Side-chain changes in an antibody Fv modelled against a Bacteroidales protein

A glutamate flanked by asparagine and leucine lay near the C-terminus of the target, a carboxypeptidase-like regulatory domain-containing protein from Bacteroidales, and both chains of the starting antibody Fv reached it. All structures were computed, as was every judgement of whether a swap strengthened, weakened or preserved binding; nothing was measured.

Target sequence: MKKLAVILIATILAANVVSARNDDKKEAKSSNTSSMVKTIKGVVVDKTTGEGLAGASVMVNDKVIYTDFEGNFSVKLSEPKAKIRVGLISYSTTELEINKNLNELKVELDAVE

Starting Fv: VH: QVQLQESGAELVRPGASVKLSCKASGYTNTNYFMNWVKQRPGQGLEWIGNIFLYDGDTNYNQKFKDKATLTVDKSSNTAYIQLSSPTSEDSAVYYCTRNRLTSAYWGQGTTLTVSA VL: DIQLTQSPALMSASPGEKVTMTCSASSSISYIYWYQQKPRSSPKPWIYLTSKLASGVPARFSGSGSGTSYSLTISSMEAEDAATYYCQQRYLYPLTFGGGTKLELK

This is the structural model for those sequences.
């Protein structure tokens, strides 16, 4: 029963990558676009119970953050689109695409038996 | 614990630019968006846009892009909305709001009246 | 842009009646927010994340829904529940509100 949790941890850790530096700092055009970096907020919940899942990993562009006690997270997006990978021990990993038009979203994870 | 205090009612002539303010107190960090919402008498709520207090990054509703300019003074935890060339259609209550996933704060609203 | 259509625009209920109002989104969203507004007052946060009651909201209120279809229910109408209720989506920019449901005491 707990074998799936071990596999999930190994998968998440293997995907961990060195954080990208700000090597591609673009010249800001102060007069035009203000959407160079967008903040996207979300919550990770158990799909069946609706409870927020603390400590879930949220990977965006080789950076990983973790949900808080209530399952909340906040990520910054500098590209037009990105994939995020969300995972937690005893849950299936979920991937979804995000873009700069998103503001808030819910990520549902399925418990693995 | 967080309170949003908006500036007082304004009566302006058409074309006279006006600037409304919203001061946040209680909790002092600036890592949040302040939103502005318009409500005309007897009408619903319209989202104008928001601004990140720390760095002034903005998102605008396209409808208001040429009407409203959002600014901040992060040292005083204050957000501003400036309305250019006001007309009678700009007469409304203007709310500032701070959204969180499981909470929200609303100012008391500022009534703007644009008269001939 | 995601449009939110609230139904009905206007309704009445007697004390003790069950009240249900709806909010339909033009495309799928993750969750909905609800606000209560009384005359001469700012909107008050009422329901978060589709179904979570804001602090101080009576337990007779509930919220449900998913995708494009959401509802607010009052299990037993009380006089103080007469107000206008707005839904809001925060999923995509621009953020949008529904047109409101005015609930009157009958």
């Amino acid at each position: 029963m707990k074998k799936l949790a071990v596999i999930l941890i190994a998968t998440i850790l293997a995907a961990n990558v060195v954080s990208a530096r700000n090597d591609d700092k673009k010249e800001a055009k102060s007069s035009n676009t203000s959407s160079m970096v967008k903040t996207i907020k979300g919550v990770v919940v158990d799909k069946t119970t609706g409870e927020g899942l603390a400590g879930a990993s949220v990977m965006v562009n080789d950076k990983v953050i973790y949900t808080d006690f209530e399952g909340n997270f906040s990520v910054k997006l500098s590209e037009p689109k990105a994939k995020i990978r969300v995972g937690l021990i005893s849950y299936s990993t979920t991937e979804l695409e995000i873009n700069k038009n998103l503001n808030e979203l819910k990520v549902e994870l399925d418990a693995v038996e | 614990q967080v309170q949003l205090q908006e500036s007082g009612a304004e009566l302006v002539r058409p074309g006279a630019s006006v600037k409304l303010s919203c001061k946040a107190s209680g909790y002092t960090n600036t890592n949040y968006f302040m939103n502005w919402v318009k409500q005309r008498p007897g009408q619903g709520l319209e989202w104008i846009g928001n601004i990140f207090l720390y760095d002034g990054d903005t998102n605008y509703n396209q409808k208001f892009k040429d009407k409203a300019t959002l600014t901040v003074d992060k040292s005083s935890n204050t957000a501003y909305i400036q309305l250019s060339s006001p007309t009678s259609e700009d007469s409304a209550v203007y709310y500032c709001t701070r959204n969180r996933l499981t909470s929200a704060y609303w100012g008391q609203g500022t009534t703007l009246t644009v008269s001939a | 842009d995601i449009q939110l259509t609230q139904s009905p625009a206007l309704m009445s209920a007697s004390p003790g009646e069950k009240v249900t109002m709806t909010c339909s989104a033009s495309s799928s969203i993750s969750y909905i927010y609800w606000y209560q507004q009384k005359p001469r007052s700012s909107p008050k946060p009422w329901i978060y994340l589709t179904s979570k009651l804001a602090s101080g909201v009576p337990a007779r209120f509930s919220g449900s829904g998913s995708g494009t279809s959401y509802s607010l229910t009052i299990s037993s109408m009380e006089a103080e529940d007469a107000a206008t209720y707005y839904c809001q989506q925060r999923y995509l920019y621009p953020l949008t509100f529904g047109g409101g449901t005015k609930l009157e005491l009958k």

Numbering ran sequentially along each chain. Antibody residues are marked VH or VL, and unmarked residues belong to the target. That glutamate, Glu104, formed a salt bridge with VL Arg90 and hydrogen bonds with VL Tyr31 and VL Tyr33. Each variant was made from, and compared with, the best design so far, termed the reference.

Variant 1. VL p.Ser30Asp + VL p.Leu92Gln replaced a serine that grazed Leu105 and Lys106 and a leucine resting against Asn101 and Leu102. With these swaps, predicted binding appeared diminished. No reliable pose emerged, so neither swap could be singled out.

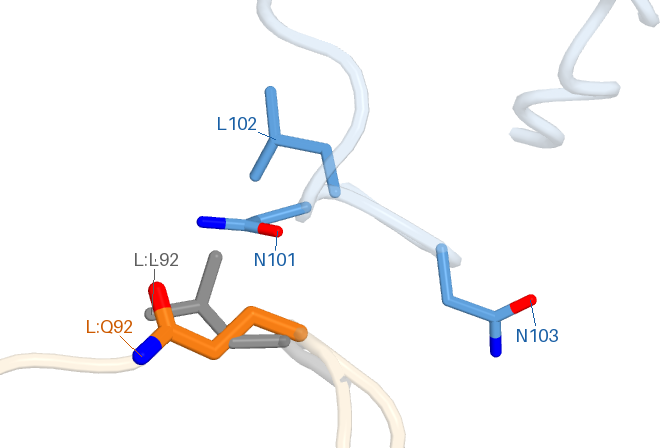
VL p.Leu92Gln near Asn101, Leu102 and Asn103, overlaid on the reference pose, with the old side chain gray, the new one orange and target residues blue. Throughout, dashed lines are the polar contacts of just the one model drawn; some don't hold up in repeat predictions, and the text doesn't count them.

Variant 2. VH p.Phe33Leu + VL p.Ser30Val + VL p.Tyr91Phe altered a ring lying against Thr39, the same serine, and a tyrosine that touched Leu102 and Leu105 and paired its backbone with Asn103. The predicted effect was strongly unfavorable. The complex could not be modelled with confidence, leaving the cause unresolved.

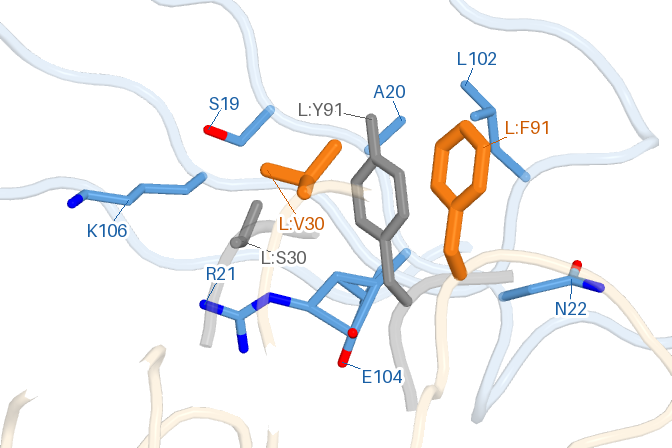
VL p.Tyr91Phe and VL p.Ser30Val, with target residues including Arg21, Leu102, Glu104 and Lys106.

Variant 3. VH p.Leu101Pro changed a CDR-H3 leucine in contact with Gly42, Val43, Asn72 and Glu104. The models pointed to a probable gain in affinity, and this became the reference. Proline kept all those contacts except Asn72, while VH Arg100 gained a salt bridge with Asp68 and VH Thr102 gained hydrogen bonds to Glu70 and Asn72. Because proline restricts the backbone, it may have held its neighbours in a useful arrangement.

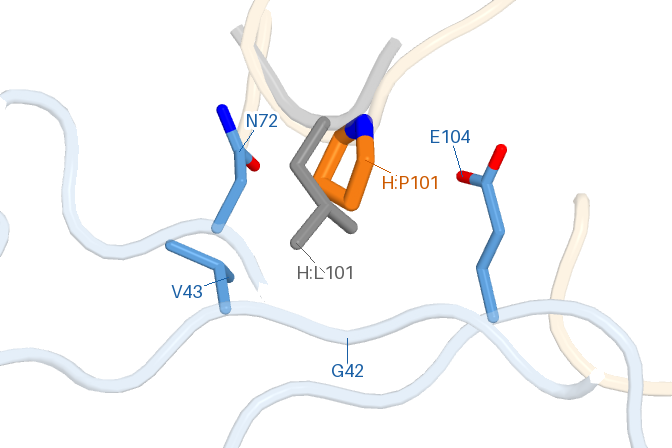
VH p.Leu101Pro beside Gly42, Val43, Asn72 and Glu104, with the old binder overlaid on the new pose.

Variant 4. VH p.Phe52Tyr added a hydroxyl to a CDR-H2 ring that rested on Thr39. In its presence, computed binding appeared enhanced, and the swap was carried forward. The pose shifted, but the ring still lay on Thr39. A hydroxyl could suit this polar, lysine-rich surface, although no new contact accounted for the gain.

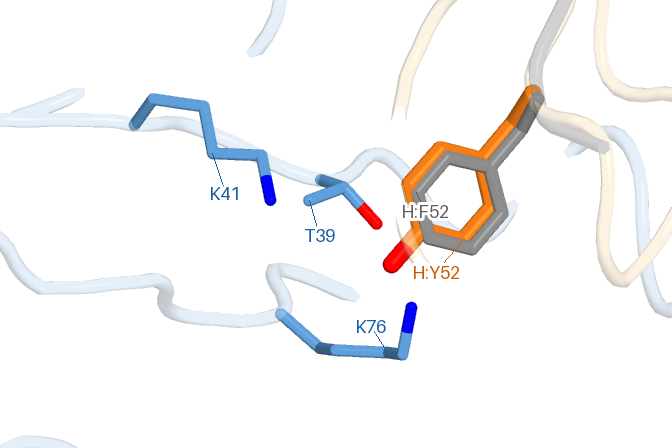
VH p.Phe52Tyr near Thr39, Lys41 and Lys76, with the old binder overlaid on the new pose.

Variant 5. VL p.Tyr31Phe removed the hydroxyl from a CDR-L1 tyrosine that hydrogen-bonded to Glu104 and lay along Glu104, Leu105 and Lys106. The swap was predicted to be highly unfavorable. The Fv adopted a different pose, with the ring against Val43 and Lys106. In this background, the hydrogen bond may have helped to keep the Fv in register.

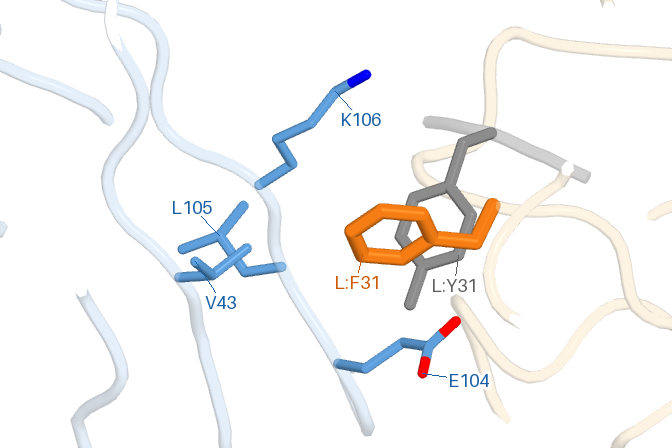
VL p.Tyr31Phe with Val43, Glu104, Leu105 and Lys106.

Variant 6. VH p.Tyr52His put a smaller, more polar ring in place of the tyrosine on Thr39. The computed result was a probable large loss in affinity. Histidine found no lasting contact, and the shifted pose lost both the VH Asn31 backbone hydrogen bond to Lys41 and the VH Asp57 salt bridge with Lys38. The larger ring seemed to support this whole edge of the interface.

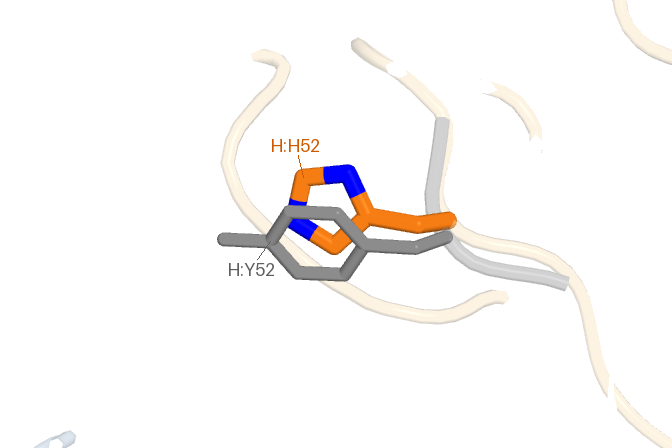
VH p.Tyr52His, with the old binder overlaid on the new pose and no target residue near enough to draw.

Variant 7. VL p.Tyr91Gly deleted the CDR-L3 side chain that covered Leu102 and Leu105. Predicted binding appeared greatly diminished, and no dependable pose was obtained. Glycine offers no side chain to these leucines, and its flexibility may also have loosened the backbone pairing with Asn103.

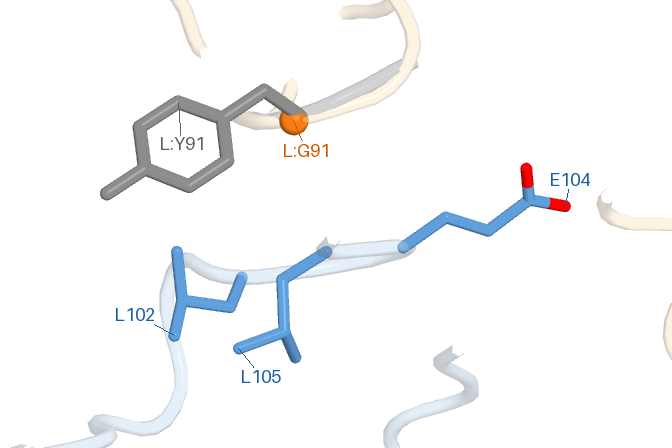
VL p.Tyr91Gly near Leu102, Glu104 and Leu105, overlaid on the reference pose.

Variant 8. VH p.Tyr52Asp + VL p.Arg90Asp replaced the ring on Thr39 and the arginine bridged to Glu104. In the models, the pair was very unfavorable. VL Asp90 kept its backbone hydrogen bonds but placed a negative charge beside Glu104. As the pose shifted, VH Asp52 and VH Asp55 formed salt bridges with Lys76, while those to Lys38 and Asp68 disappeared. Charge repulsion and the missing ring were both plausible causes.

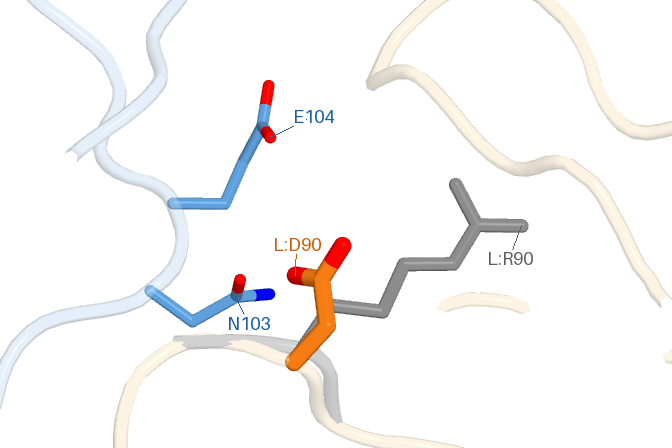
VL p.Arg90Asp beside Asn103 and Glu104, with the old binder overlaid on the new pose.

Variant 9. VL p.Tyr93His changed a tyrosine that spanned Asn101 to Asn103, pairing its backbone with the former and hydrogen-bonding to the latter. A steep loss in affinity was predicted. The pose was too uncertain to interpret, but histidine may have been too small to cover this loop.

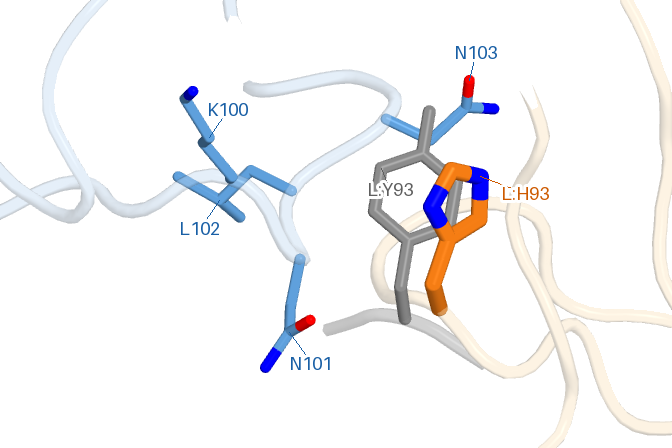
VL p.Tyr93His with Lys100, Asn101, Leu102 and Asn103.

Variant 10. VL p.Leu49Asp introduced a charge where a CDR-L2 leucine lay against Val43. With this swap, modelled binding appeared much diminished. No trustworthy pose resulted. A carboxylate is costly to strip of water and was presumably a poor partner for valine.

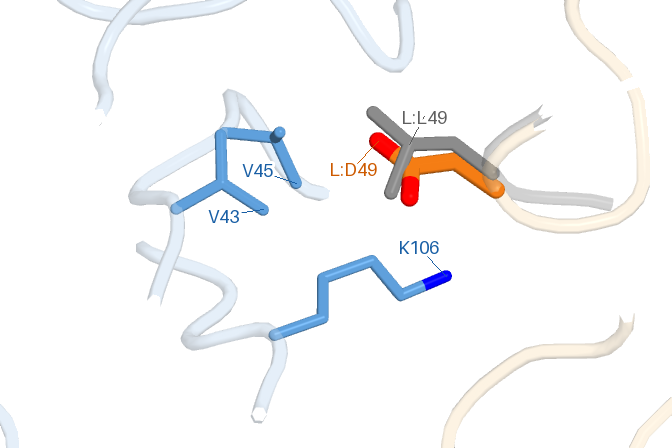
VL p.Leu49Asp near Val43, Val45 and Lys106, overlaid on the reference pose.

Variant 11. VL p.Tyr31Phe + VL p.Leu95Asn again removed the hydroxyl bonded to Glu104 and also replaced a leucine touching Asn103. The combination was predicted to be favorable and became the reference. The pose shifted, yet VL Phe31 stayed along Glu104, Leu105 and Lys106. VL Asn95 hydrogen-bonded to Asn103, which lost its bond to the VL Arg90 backbone, and VH Arg100 came to touch Asn72. Only VL Asn95 distinguished this design from variant 5, suggesting that its amide supplied an alternative anchor that made phenylalanine acceptable.

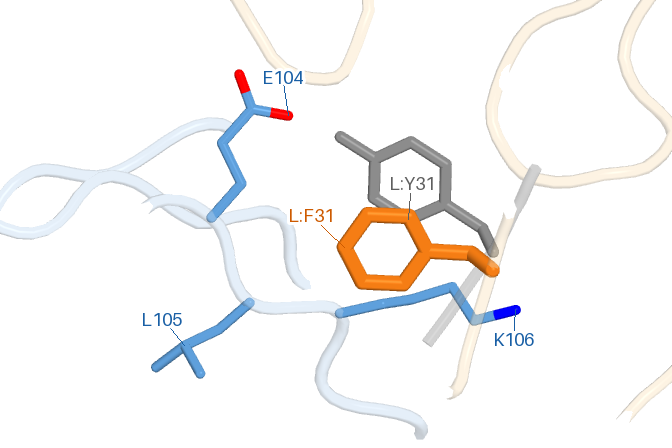
VL p.Tyr31Phe alongside Glu104, Leu105 and Lys106.

Variant 12. VH p.Asp55Ile replaced a CDR-H2 aspartate that only brushed Val37 and Lys76. The calculations indicated a probable major loss in affinity. Isoleucine made no persistent contact, and VH Asp57 no longer packed against Lys38. These small changes explained little, although the acid may have mattered for attraction to nearby lysines or for loop shape.

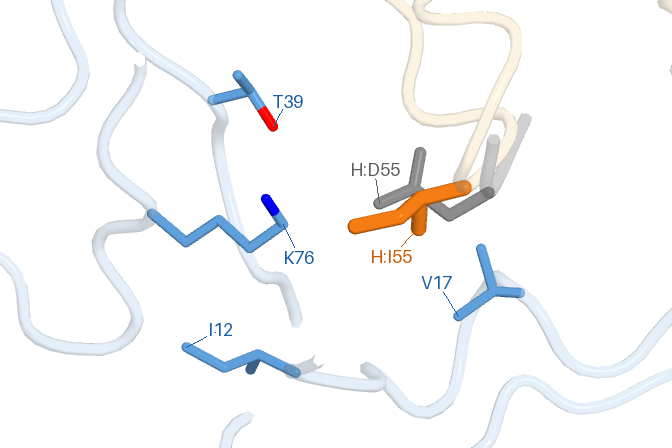
VH p.Asp55Ile with Ile12, Val17, Thr39 and Lys76, the old binder overlaid on the new pose.

Variant 13. VH p.Tyr54Glu + VH p.Arg100Gly + VL p.Leu92Asn changed a tyrosine with no stable contact, an arginine that bridged Asp68 and Glu70 and touched Asn72, and the leucine on Asn101 and Leu102. Predicted binding appeared enhanced, and all three swaps were carried forward. In the shifted pose, VH Glu54 and VH Asp55 formed salt bridges with Lys76, and VH Tyr52 packed against and hydrogen-bonded to Lys41. VH Gly100 and VL Asn92 made only marginal contact. Better engagement of the lysines may have outweighed the lost arginine bridges, but no swap was isolated.

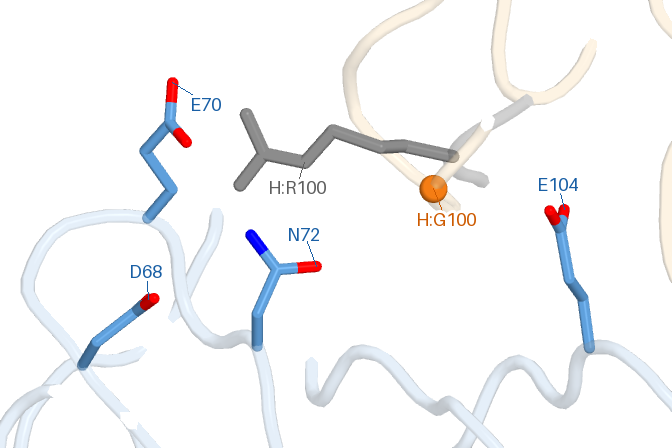
VH p.Arg100Gly with Asp68, Glu70, Asn72 and Glu104.

Variant 14. VH p.Gly100Glu placed an acid where glycine had scarcely reached Glu104. It had no appreciable predicted effect, and the reference was retained. Glutamate formed a salt bridge with Lys41, but VH Tyr52 lost its hydrogen bond to that lysine, so one interaction may simply have replaced another.

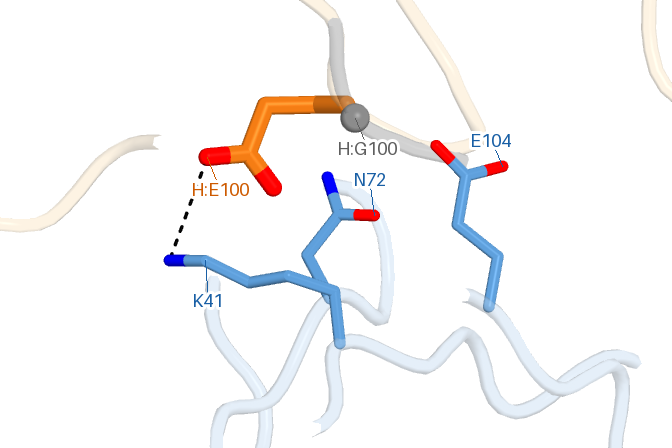
VH p.Gly100Glu near Lys41, Asn72 and Glu104, with the old binder overlaid on the new pose.

Variant 15. VH p.Asn50Gly + VL p.Asn95Leu removed two amides, the first at the fringe of Asn103 and the second hydrogen-bonded to it. The models suggested a substantial loss in affinity. VH Gly50 made no sustained contact, while VL Leu95 packed against Asn103, which regained its bond to the VL Arg90 backbone. VH Phe33 left Thr39 and Lys41, and VH Tyr52 lost its bond to Lys41. As in variant 5, VL Phe31 fared badly alongside VL Leu95, though the glycine could also have contributed.

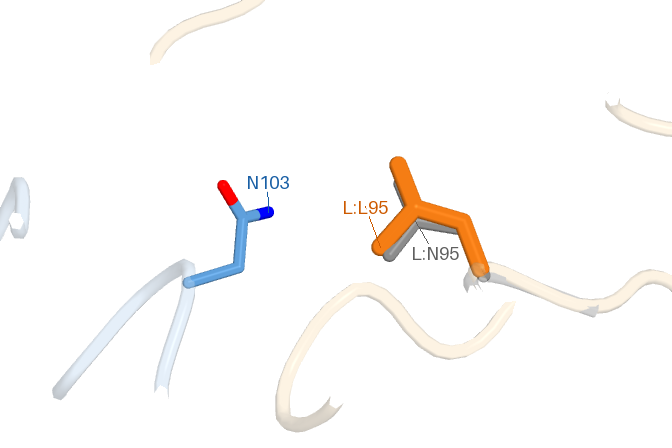
VL p.Asn95Leu beside Asn103, with the old binder overlaid on the new pose.

Variant 16. VL p.Leu49Pro exchanged the leucine on Val43 for proline. In its presence, computed binding appeared diminished. Proline did not maintain contact with the target, and both the VL Lys52 salt bridge with Glu51 and the packing of VH Thr102 on Glu70 were lost. Together with variant 10, this implied a need for a nonpolar side chain long enough to reach Val43.

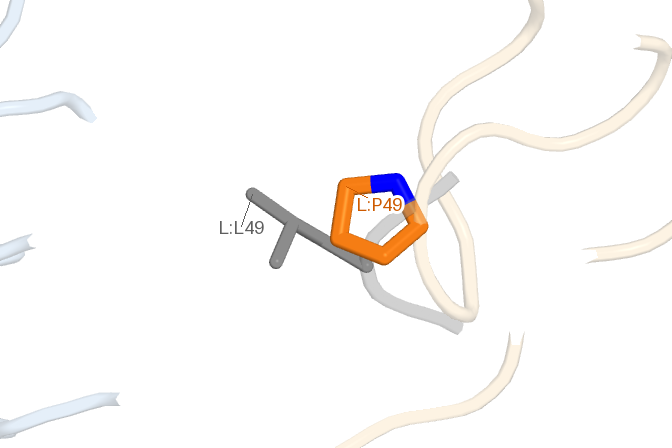
VL p.Leu49Pro, with the old binder overlaid on the new pose and no target residue near enough to draw.

Variant 13 was the best design overall, with a confidently modelled interface and far better predicted binding than the starting Fv. It carried VH p.Phe52Tyr + p.Tyr54Glu + p.Arg100Gly + p.Leu101Pro and VL p.Tyr31Phe + p.Leu92Asn + p.Leu95Asn.

Final Fv: VH: QVQLQESGAELVRPGASVKLSCKASGYTNTNYFMNWVKQRPGQGLEWIGNIYLEDGDTNYNQKFKDKATLTVDKSSNTAYIQLSSPTSEDSAVYYCTRNGPTSAYWGQGTTLTVSA VL: DIQLTQSPALMSASPGEKVTMTCSASSSISFIYWYQQKPRSSPKPWIYLTSKLASGVPARFSGSGSGTSYSLTISSMEAEDAATYYCQQRYNYPNTFGGGTKLELK

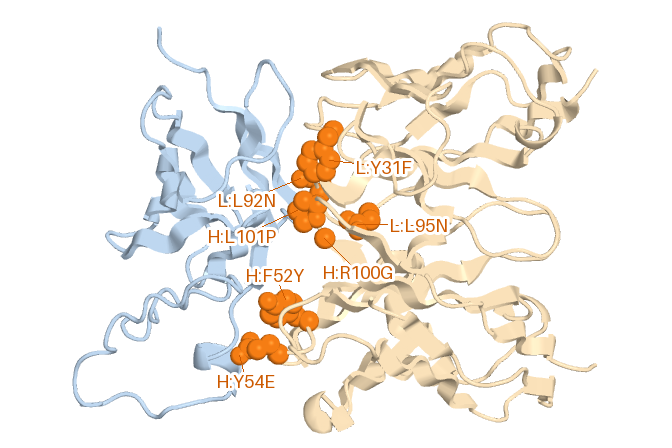
The whole final complex, with the target pale blue, the Fv pale orange and side chains differing from the start as orange spheres.

The predictions favored a binder that paired its CDR-L3 backbone with Asn101, Asn103 and Glu104, using tyrosines at VL 91 and VL 93 to cover Leu102 and its neighbours. Glu104 was met by a positive charge at VL 90 and a hydroxyl at VL 33, and Asn103 by an amide at VL 95. Around Val43, the models preferred leucine at VL 49 and proline at VH 101. Thr39 and Lys41 suited aromatic rings at VH 33 and VH 52, particularly tyrosine at the latter, while acids at VH 54, VH 55 and VH 57 complemented Lys76 and Lys38.

The predictions argued against shrinking the tyrosines at VH 52, VL 91 or VL 93, placing aspartate or proline at VL 49, making VH 55 hydrophobic, or using phenylalanine at VL 31 without asparagine at VL 95. An acid facing Glu104 was also suspect, though tested only in combination. VH 100 accepted either glycine or glutamate, and an extra salt bridge there brought no predicted benefit.